# Antibody design against a DUF3883 domain-containing protein

The target is a DUF3883 domain-containing protein from the Telluria group.

Target sequence: MMDSPEKFATSLISLALVRKGYTTSKEIRYGNGLRADLFAVGKIGDVEENFVVEVRAIPDHRSTPPKPDALRARYKAAFGVTVYLAFFVDKEDLLIVDDQLQKRMRFSDEQIRLEPISLQAAPRLDLTTS

Starting antibody Fv, numbered sequentially along each chain: VH: DVQLQESGPSLVKPSQTLSLTCSVTGDSITYNLWSWIRKFPGNRLEYMGYVLDKEFISYNPSLKSRISITRDTSKNQYYLDLNSVTTEDTATYYCANTPRNYWGQGTLVTVSA VL: DIVLTQSPATLSVTPGNSVSLSCRASQSVSIGLHWYQQKSHESPRLLIKFATVRESGIPSRFSGSGSGTDFTLSINSVETEDFGMYFCQQSYNDPFTFGGGTKLEIK

None of these binders was made or assayed, so every structure and binding effect is a computed prediction.

## Trial 1: L:S30N + L:F96L

The prefixes H: and L: mark the antibody's heavy and light chains; unprefixed residues belong to the target. L:S30, in CDR-L1, only grazes I28, while L:F96, in CDR-L3, lies against Y30 and G31.

The pair is predicted to improve binding and becomes the working design. L:N30 hydrogen-bonds to the backbone of K26 and E27, L:L96 keeps Y30 but leaves G31, and H:T98 gains a hydrogen bond to Y30. Asparagine's longer reach may help, although either swap could be responsible.

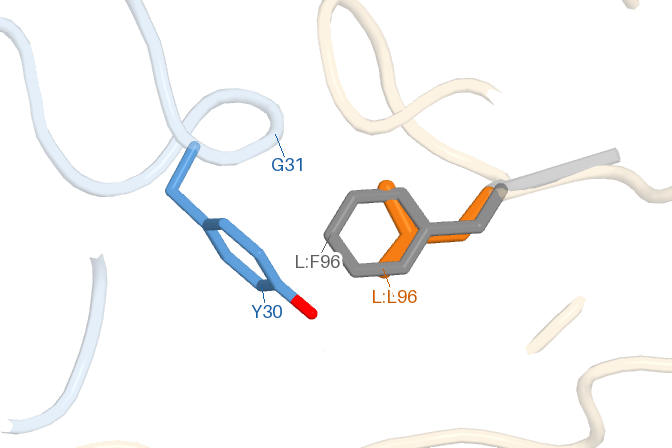
L:F96L beside Y30 and G31, with the old side chain gray, the new one orange and target residues blue. Here and below, any dashes link polar atoms that lie close in one sampled model; the text counts only contacts that most of the models share.

## Trial 2: H:F56Y + L:Y92N

H:F56, in CDR-H2, rests on the target loop at N32 and G33. L:Y92, in CDR-L3, touches R29 and forms a backbone hydrogen bond with it.

These swaps are also predicted to improve binding, and both join the working design. H:Y56 stays on G33, and L:N92 preserves the R29 contacts, so these need no aromatic ring. L:F50 gains I28, while L:N93 loses its hydrogen bond to R29. The contacts give no clear reason for the gain.

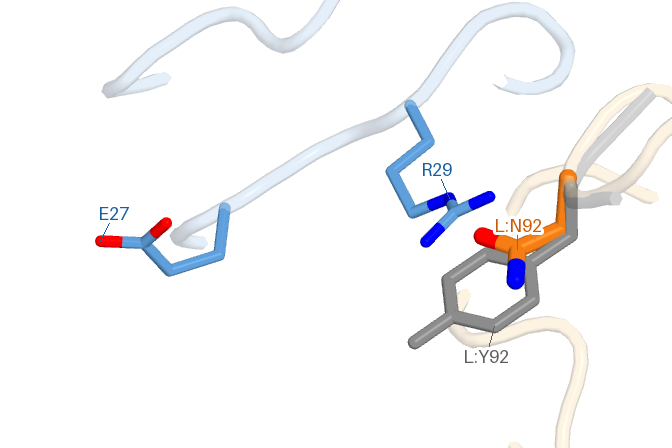
L:Y92N with target E27 and R29.

## Trial 3: H:Y56G + L:L96Y

H:Y56 covers G33, and L:L96 meets Y30.

The combination is predicted to impair binding and is dropped. H:G56 has no lasting contact. L:Y96 reaches Y30 and G31, but H:Y50 loses Y30. Removing one ring may leave the target loop unsupported, and adding the other may disturb the fit around Y30.

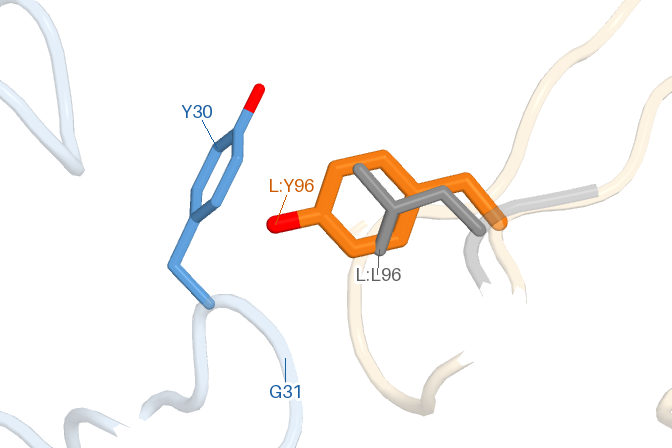
L:L96Y with target Y30 and G31.

## Trial 4: L:I31L + L:R54F

L:I31, in CDR-L1, sits on the strand residues S25, I28 and F39. L:R54, in CDR-L2, just brushes E48.

Together the swaps are predicted to impair binding, so neither is kept. L:L31 touches the same residues, and L:F54 finds no stable partner. L:K49 gains a hydrogen bond to the G80 backbone, but H:Y50 loses Y30 and L:V53 loses V41. Leucine branches farther from the backbone than isoleucine, which might shift the surrounding fit.

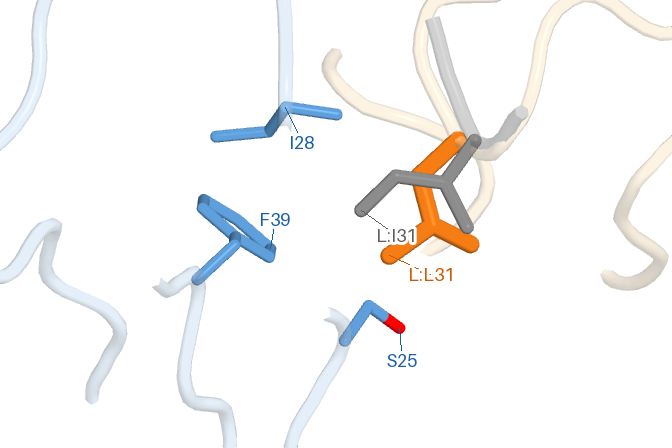
L:I31L with target S25, I28 and F39.

## Trial 5: H:Y50P + L:F50R

H:Y50, in CDR-H2, contacts Y30. L:F50, in CDR-L2, lies on a hydrophobic patch formed by I28, F39 and F79.

This variant is predicted to impair binding severely and is discarded. It cannot be placed reliably on the target, so its contacts are unknown. Arginine would bring charge to a nonpolar surface, and proline could distort the antibody's backbone.

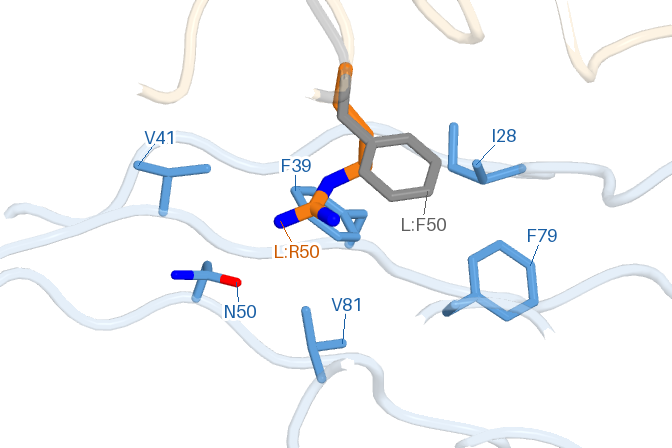
L:F50R laid onto the earlier pose, with target I28, F39, V41, N50, F79 and V81.

## Trial 6: H:N32V + L:F50M

H:N32, in CDR-H1, skims the helix residue A77, and L:F50 spans I28, F39 and F79.

Predicted binding is essentially unchanged, and the working design stands. H:V32 settles against A77, L:M50 keeps I28 and F39 without F79, and L:K49 bonds to the G80 backbone. Flexible, nonpolar methionine seems an adequate substitute, though gains and losses may cancel.

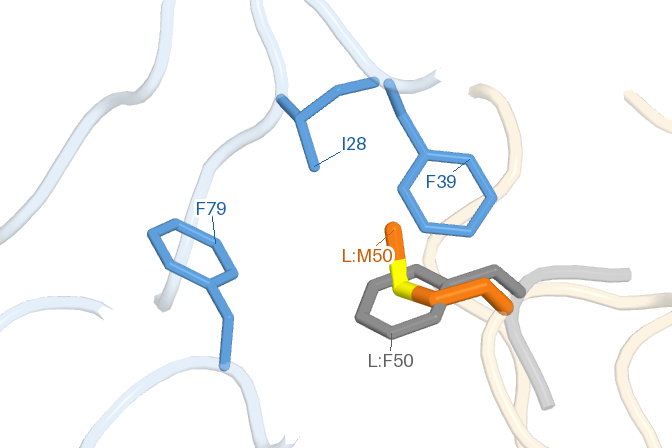
L:F50M with target I28, F39 and F79.

## Trial 7: L:N92Y + L:L96F

L:N92 holds R29, and L:L96 touches Y30. Both swaps restore starting residues.

The reversal is predicted to impair binding and is not adopted. L:Y92 keeps the R29 contacts, L:F96 adds G31, L:F50 reaches Y30, and L:N93 bonds to R29 again. Yet H:Y50 loses Y30, as in trial 3. A ring at L:96 may displace it, and the added contacts do not appear to compensate.

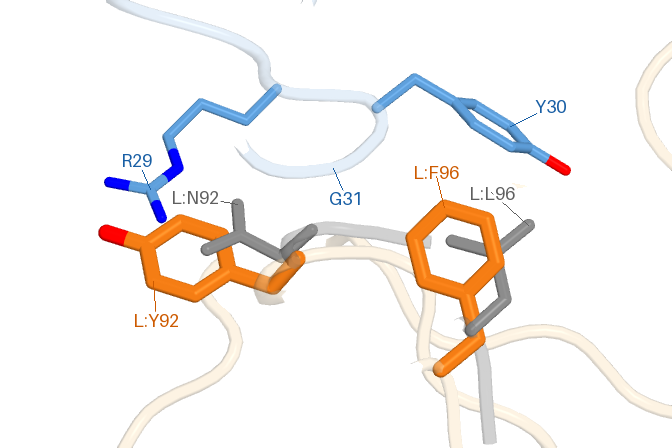
L:N92Y + L:L96F with target R29, Y30 and G31.

## Trial 8: L:I31L + L:L96I

L:I31 contacts S25, I28 and F39, while L:L96 borders Y30.

Although both swaps merely exchange isomers, the pair is predicted to impair binding and is set aside. L:L31 loses I28. L:I96 adds G31 and H:N32 gains A77, but H:Y50 leaves Y30 and L:N92 no longer rests against R29. Shape, beyond size and hydrophobicity, probably matters at one or both positions.

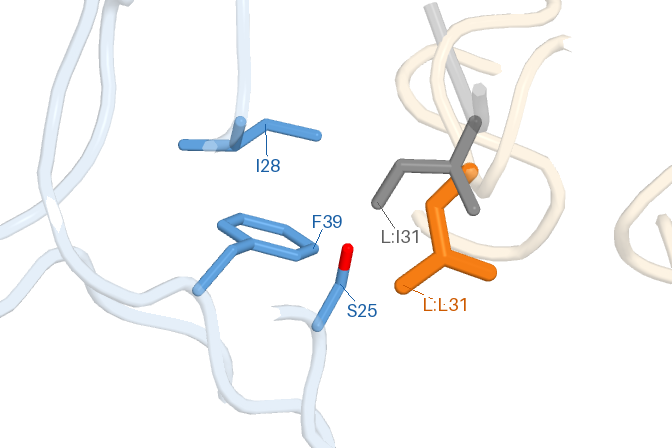
L:I31L with target S25, I28 and F39.

## Trial 9: H:L33V + L:N92H

H:L33, in CDR-H1, touches Y30, and L:N92 lies along R29.

The swaps leave predicted binding about level and are not retained. H:V33 still reaches Y30, L:H92 preserves the R29 contacts, and L:N93 regains its bond to R29. The hydrogen bond at L:92 uses the backbone, which may explain why it survives this change.

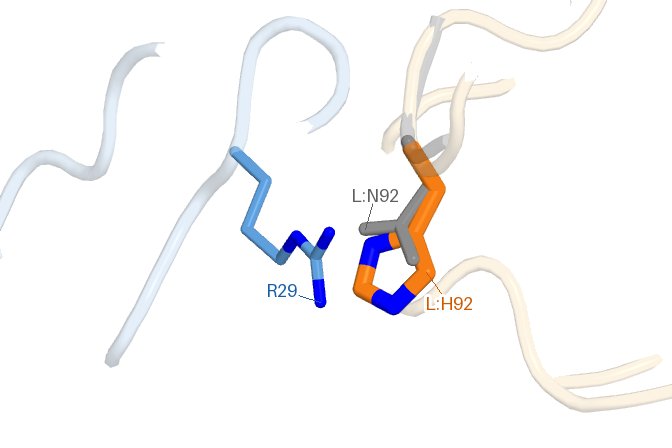
L:N92H with target R29.

## Trial 10: L:F50R + L:V53K

L:F50 covers I28, F39 and F79. Nearby in CDR-L2, L:V53 contacts F39, V41 and N50.

A large impairment of binding is predicted, and the working design stays. No dependable bound arrangement emerges. Burying positive charges against this largely hydrophobic surface is probably costly. L:F50R is shared with trial 5, making it a suspect, though it is never tried alone.

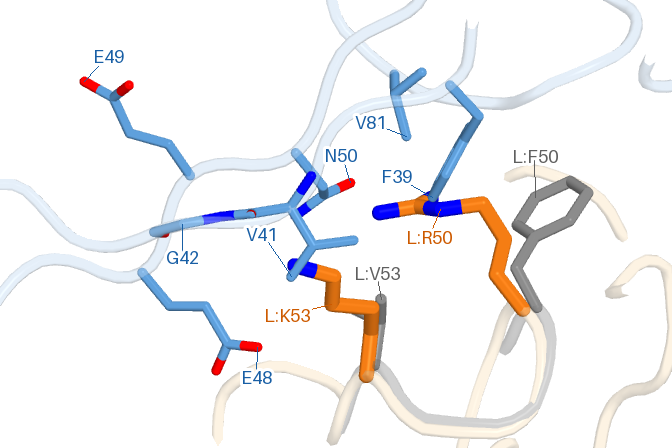
L:F50R + L:V53K laid onto the earlier pose, with target F39, V41, G42, E48, E49, N50 and V81.

## Trial 11: H:D53W + L:F50I

H:D53, in CDR-H2, forms a salt bridge with the helix residue R74. L:F50 sits on I28, F39 and F79.

Binding is predicted to stay much the same, so neither swap is carried forward. H:W53 lies against A73 and R74, while L:I50 keeps only F39. L:V53 loses F39 and V41, and L:K49 bonds to the G80 backbone. Tryptophan's broad face may offset the lost salt bridge and thinner hydrophobic contact.

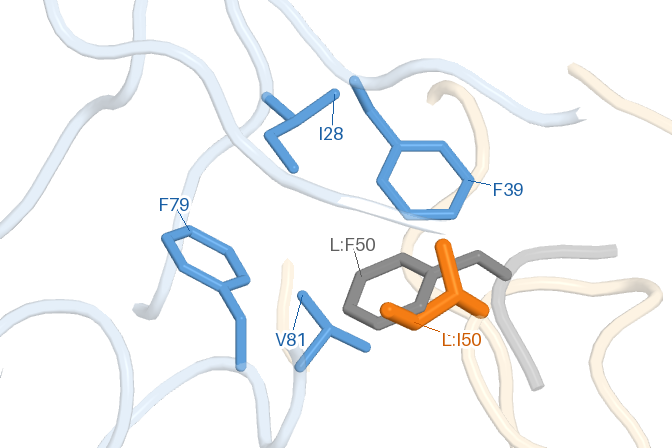
L:F50I with target I28, F39, F79 and V81.

## Trial 12: H:P99F + L:I31S

H:P99, in CDR-H3, touches Y30 and A78. L:I31 rests on S25, I28 and F39.

These changes are predicted to impair binding and are dropped. H:F99 trades A78 for F79, and L:S31 has only a hydrogen bond to S25. The heavy chain gains contacts, including a hydrogen bond from H:Y47 to Y30, but L:N30 loses its bond to K26 and L:N92 its bond to R29. Serine may leave the hydrophobic patch uncovered, or phenylalanine may shift the pose.

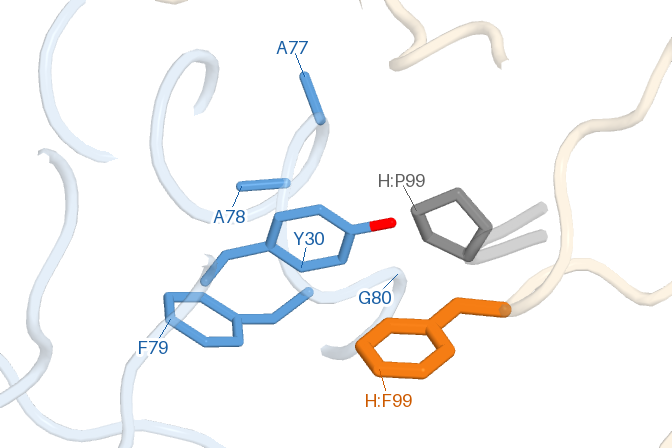
H:P99F with target Y30, A77, A78, F79 and G80.

## Trial 13: H:N32S + L:D94N

H:N32 lightly touches A77. L:D94, in CDR-L3, lies against G31 and N32, bonding to N32 through its backbone and to the N32 backbone through its side chain.

No appreciable change in binding is predicted, and the working design remains. H:S32 is similarly peripheral. L:N94 keeps G31 and its own backbone's bond to N32, while H:Y56 gains L34 and R74. The negative charge at L:94 appears dispensable in this combination.

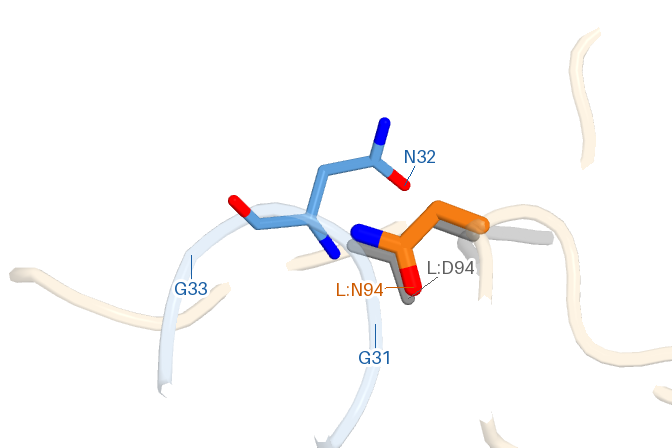
L:D94N with target G31, N32 and G33.

## Trial 14: L:N30D + L:I31R

L:N30 bonds to the backbone of K26 and E27, next to L:I31 on S25, I28 and F39.

The charged pair is predicted to impair binding and is discarded. L:D30 makes no persistent contact, L:R31 keeps only F39, and L:N92 stops resting against R29. Aspartate cannot donate hydrogen bonds as asparagine does, and arginine probably suits the nonpolar patch poorly.

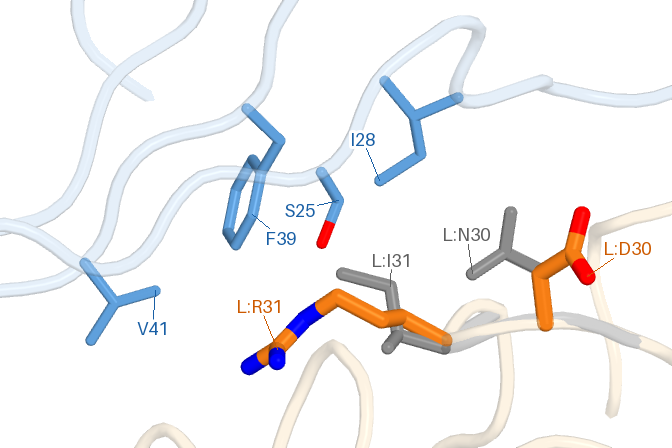
L:N30D + L:I31R, with the old binder laid onto the new pose, beside target S25, I28, F39 and V41.

## Trial 15: L:I31L + L:N92Y

L:I31 engages S25, I28 and F39, and L:N92 engages R29.

This pairing is predicted to impair binding greatly and is not kept. L:Y92 preserves the R29 contacts, but L:L31 loses I28, H:Y50 loses Y30 and L:V53 loses V41. New contacts form with G33, A77 and Y30. Both swaps appeared in earlier setbacks, so their costs may add up, though the contacts do not explain the size of the drop.

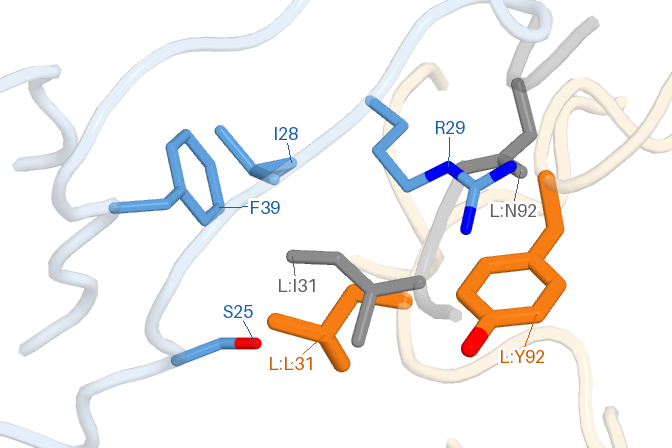
L:I31L + L:N92Y with target S25, I28, R29 and F39.

## Trial 16: H:Y31S + H:W34S

Both positions are in CDR-H1. H:Y31 leans on A73, whereas H:W34 has no regular contact with the target.

The smaller residues are predicted to improve binding and enter the working design. H:S31 only grazes A77, and H:S34 remains out of contact. The contacts do not account for the gain; removing bulk might let the loop settle differently.

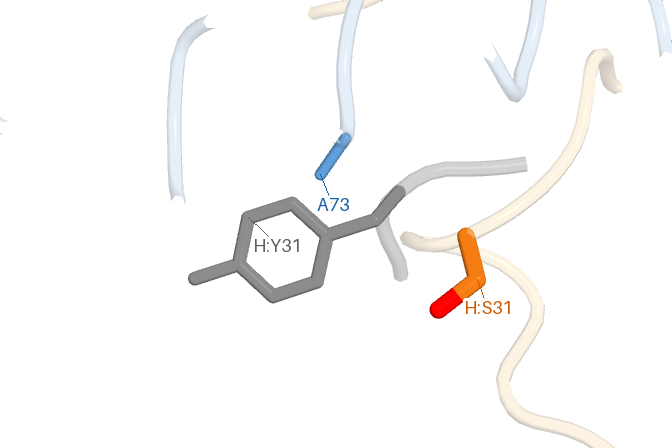
H:Y31S with target A73.

## Trial 17: H:R100Y + L:I31Y

H:R100, in CDR-H3, brushes G80. L:I31 sits on S25, I28 and F39.

The tyrosines are predicted to impair binding and are dropped. H:Y100 contacts G80 and bonds to the K76 backbone, and L:N30 gains S25 and I28. However, L:Y31 loses I28 and L:V53 loses F39. The ring at L:31 may fit less well than isoleucine, though the swaps cannot be separated.

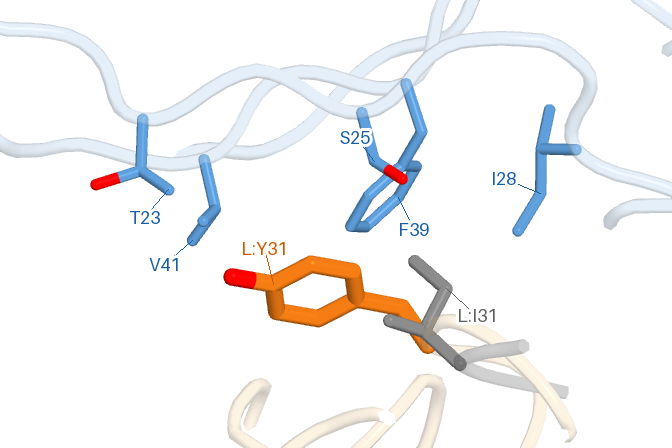
L:I31Y with target T23, S25, I28, F39 and V41.

## The final design

The best design comes from trial 16 and carries H:Y31S + H:W34S + H:F56Y + L:S30N + L:Y92N + L:F96L. Its interface is modelled with confidence, and it is predicted to bind far better than the start.

Final sequence: VH: DVQLQESGPSLVKPSQTLSLTCSVTGDSITSNLSSWIRKFPGNRLEYMGYVLDKEYISYNPSLKSRISITRDTSKNQYYLDLNSVTTEDTATYYCANTPRNYWGQGTLVTVSA VL: DIVLTQSPATLSVTPGNSVSLSCRASQSVNIGLHWYQQKSHESPRLLIKFATVRESGIPSRFSGSGSGTDFTLSINSVETEDFGMYFCQQSNNDPLTFGGGTKLEIK

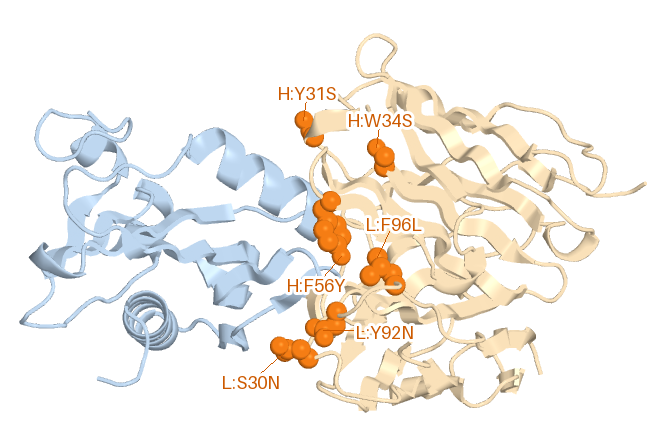
The final complex, with the target pale blue, the binder pale orange and side chains that differ from the start as orange spheres.

## What this target wants from a binder

The predictions favor nonpolar cover for I28, F39, V41 and F79, supplied by L:I31, L:F50 and L:V53. Every variant replacing L:I31 fares worse, even with leucine. L:50 tolerates methionine or isoleucine in the pairs tried, but charged residues on this patch are best avoided.

Around Y30, the favored set is H:L33, H:Y50, H:P99, L:S91 and L:L96. Leucine at L:96 is preferred over aromatic rings or isoleucine, and loss of the H:Y50 contact repeatedly accompanies weaker predicted binding.

Along the target stretch from K26 to G33, the predictions favor hydrogen bonding: an amide at L:30, the backbones of L:S91 and L:N92, and aspartate or asparagine at L:94. Asparagine or histidine suits L:92 better than tyrosine, and H:Y56 covers the loop at G33.

Beside the helix, R74 accepts either aspartate or tryptophan at H:53, and serines at H:31 and H:34 are favored together. Because all swaps come in pairs, each single-position preference remains an inference.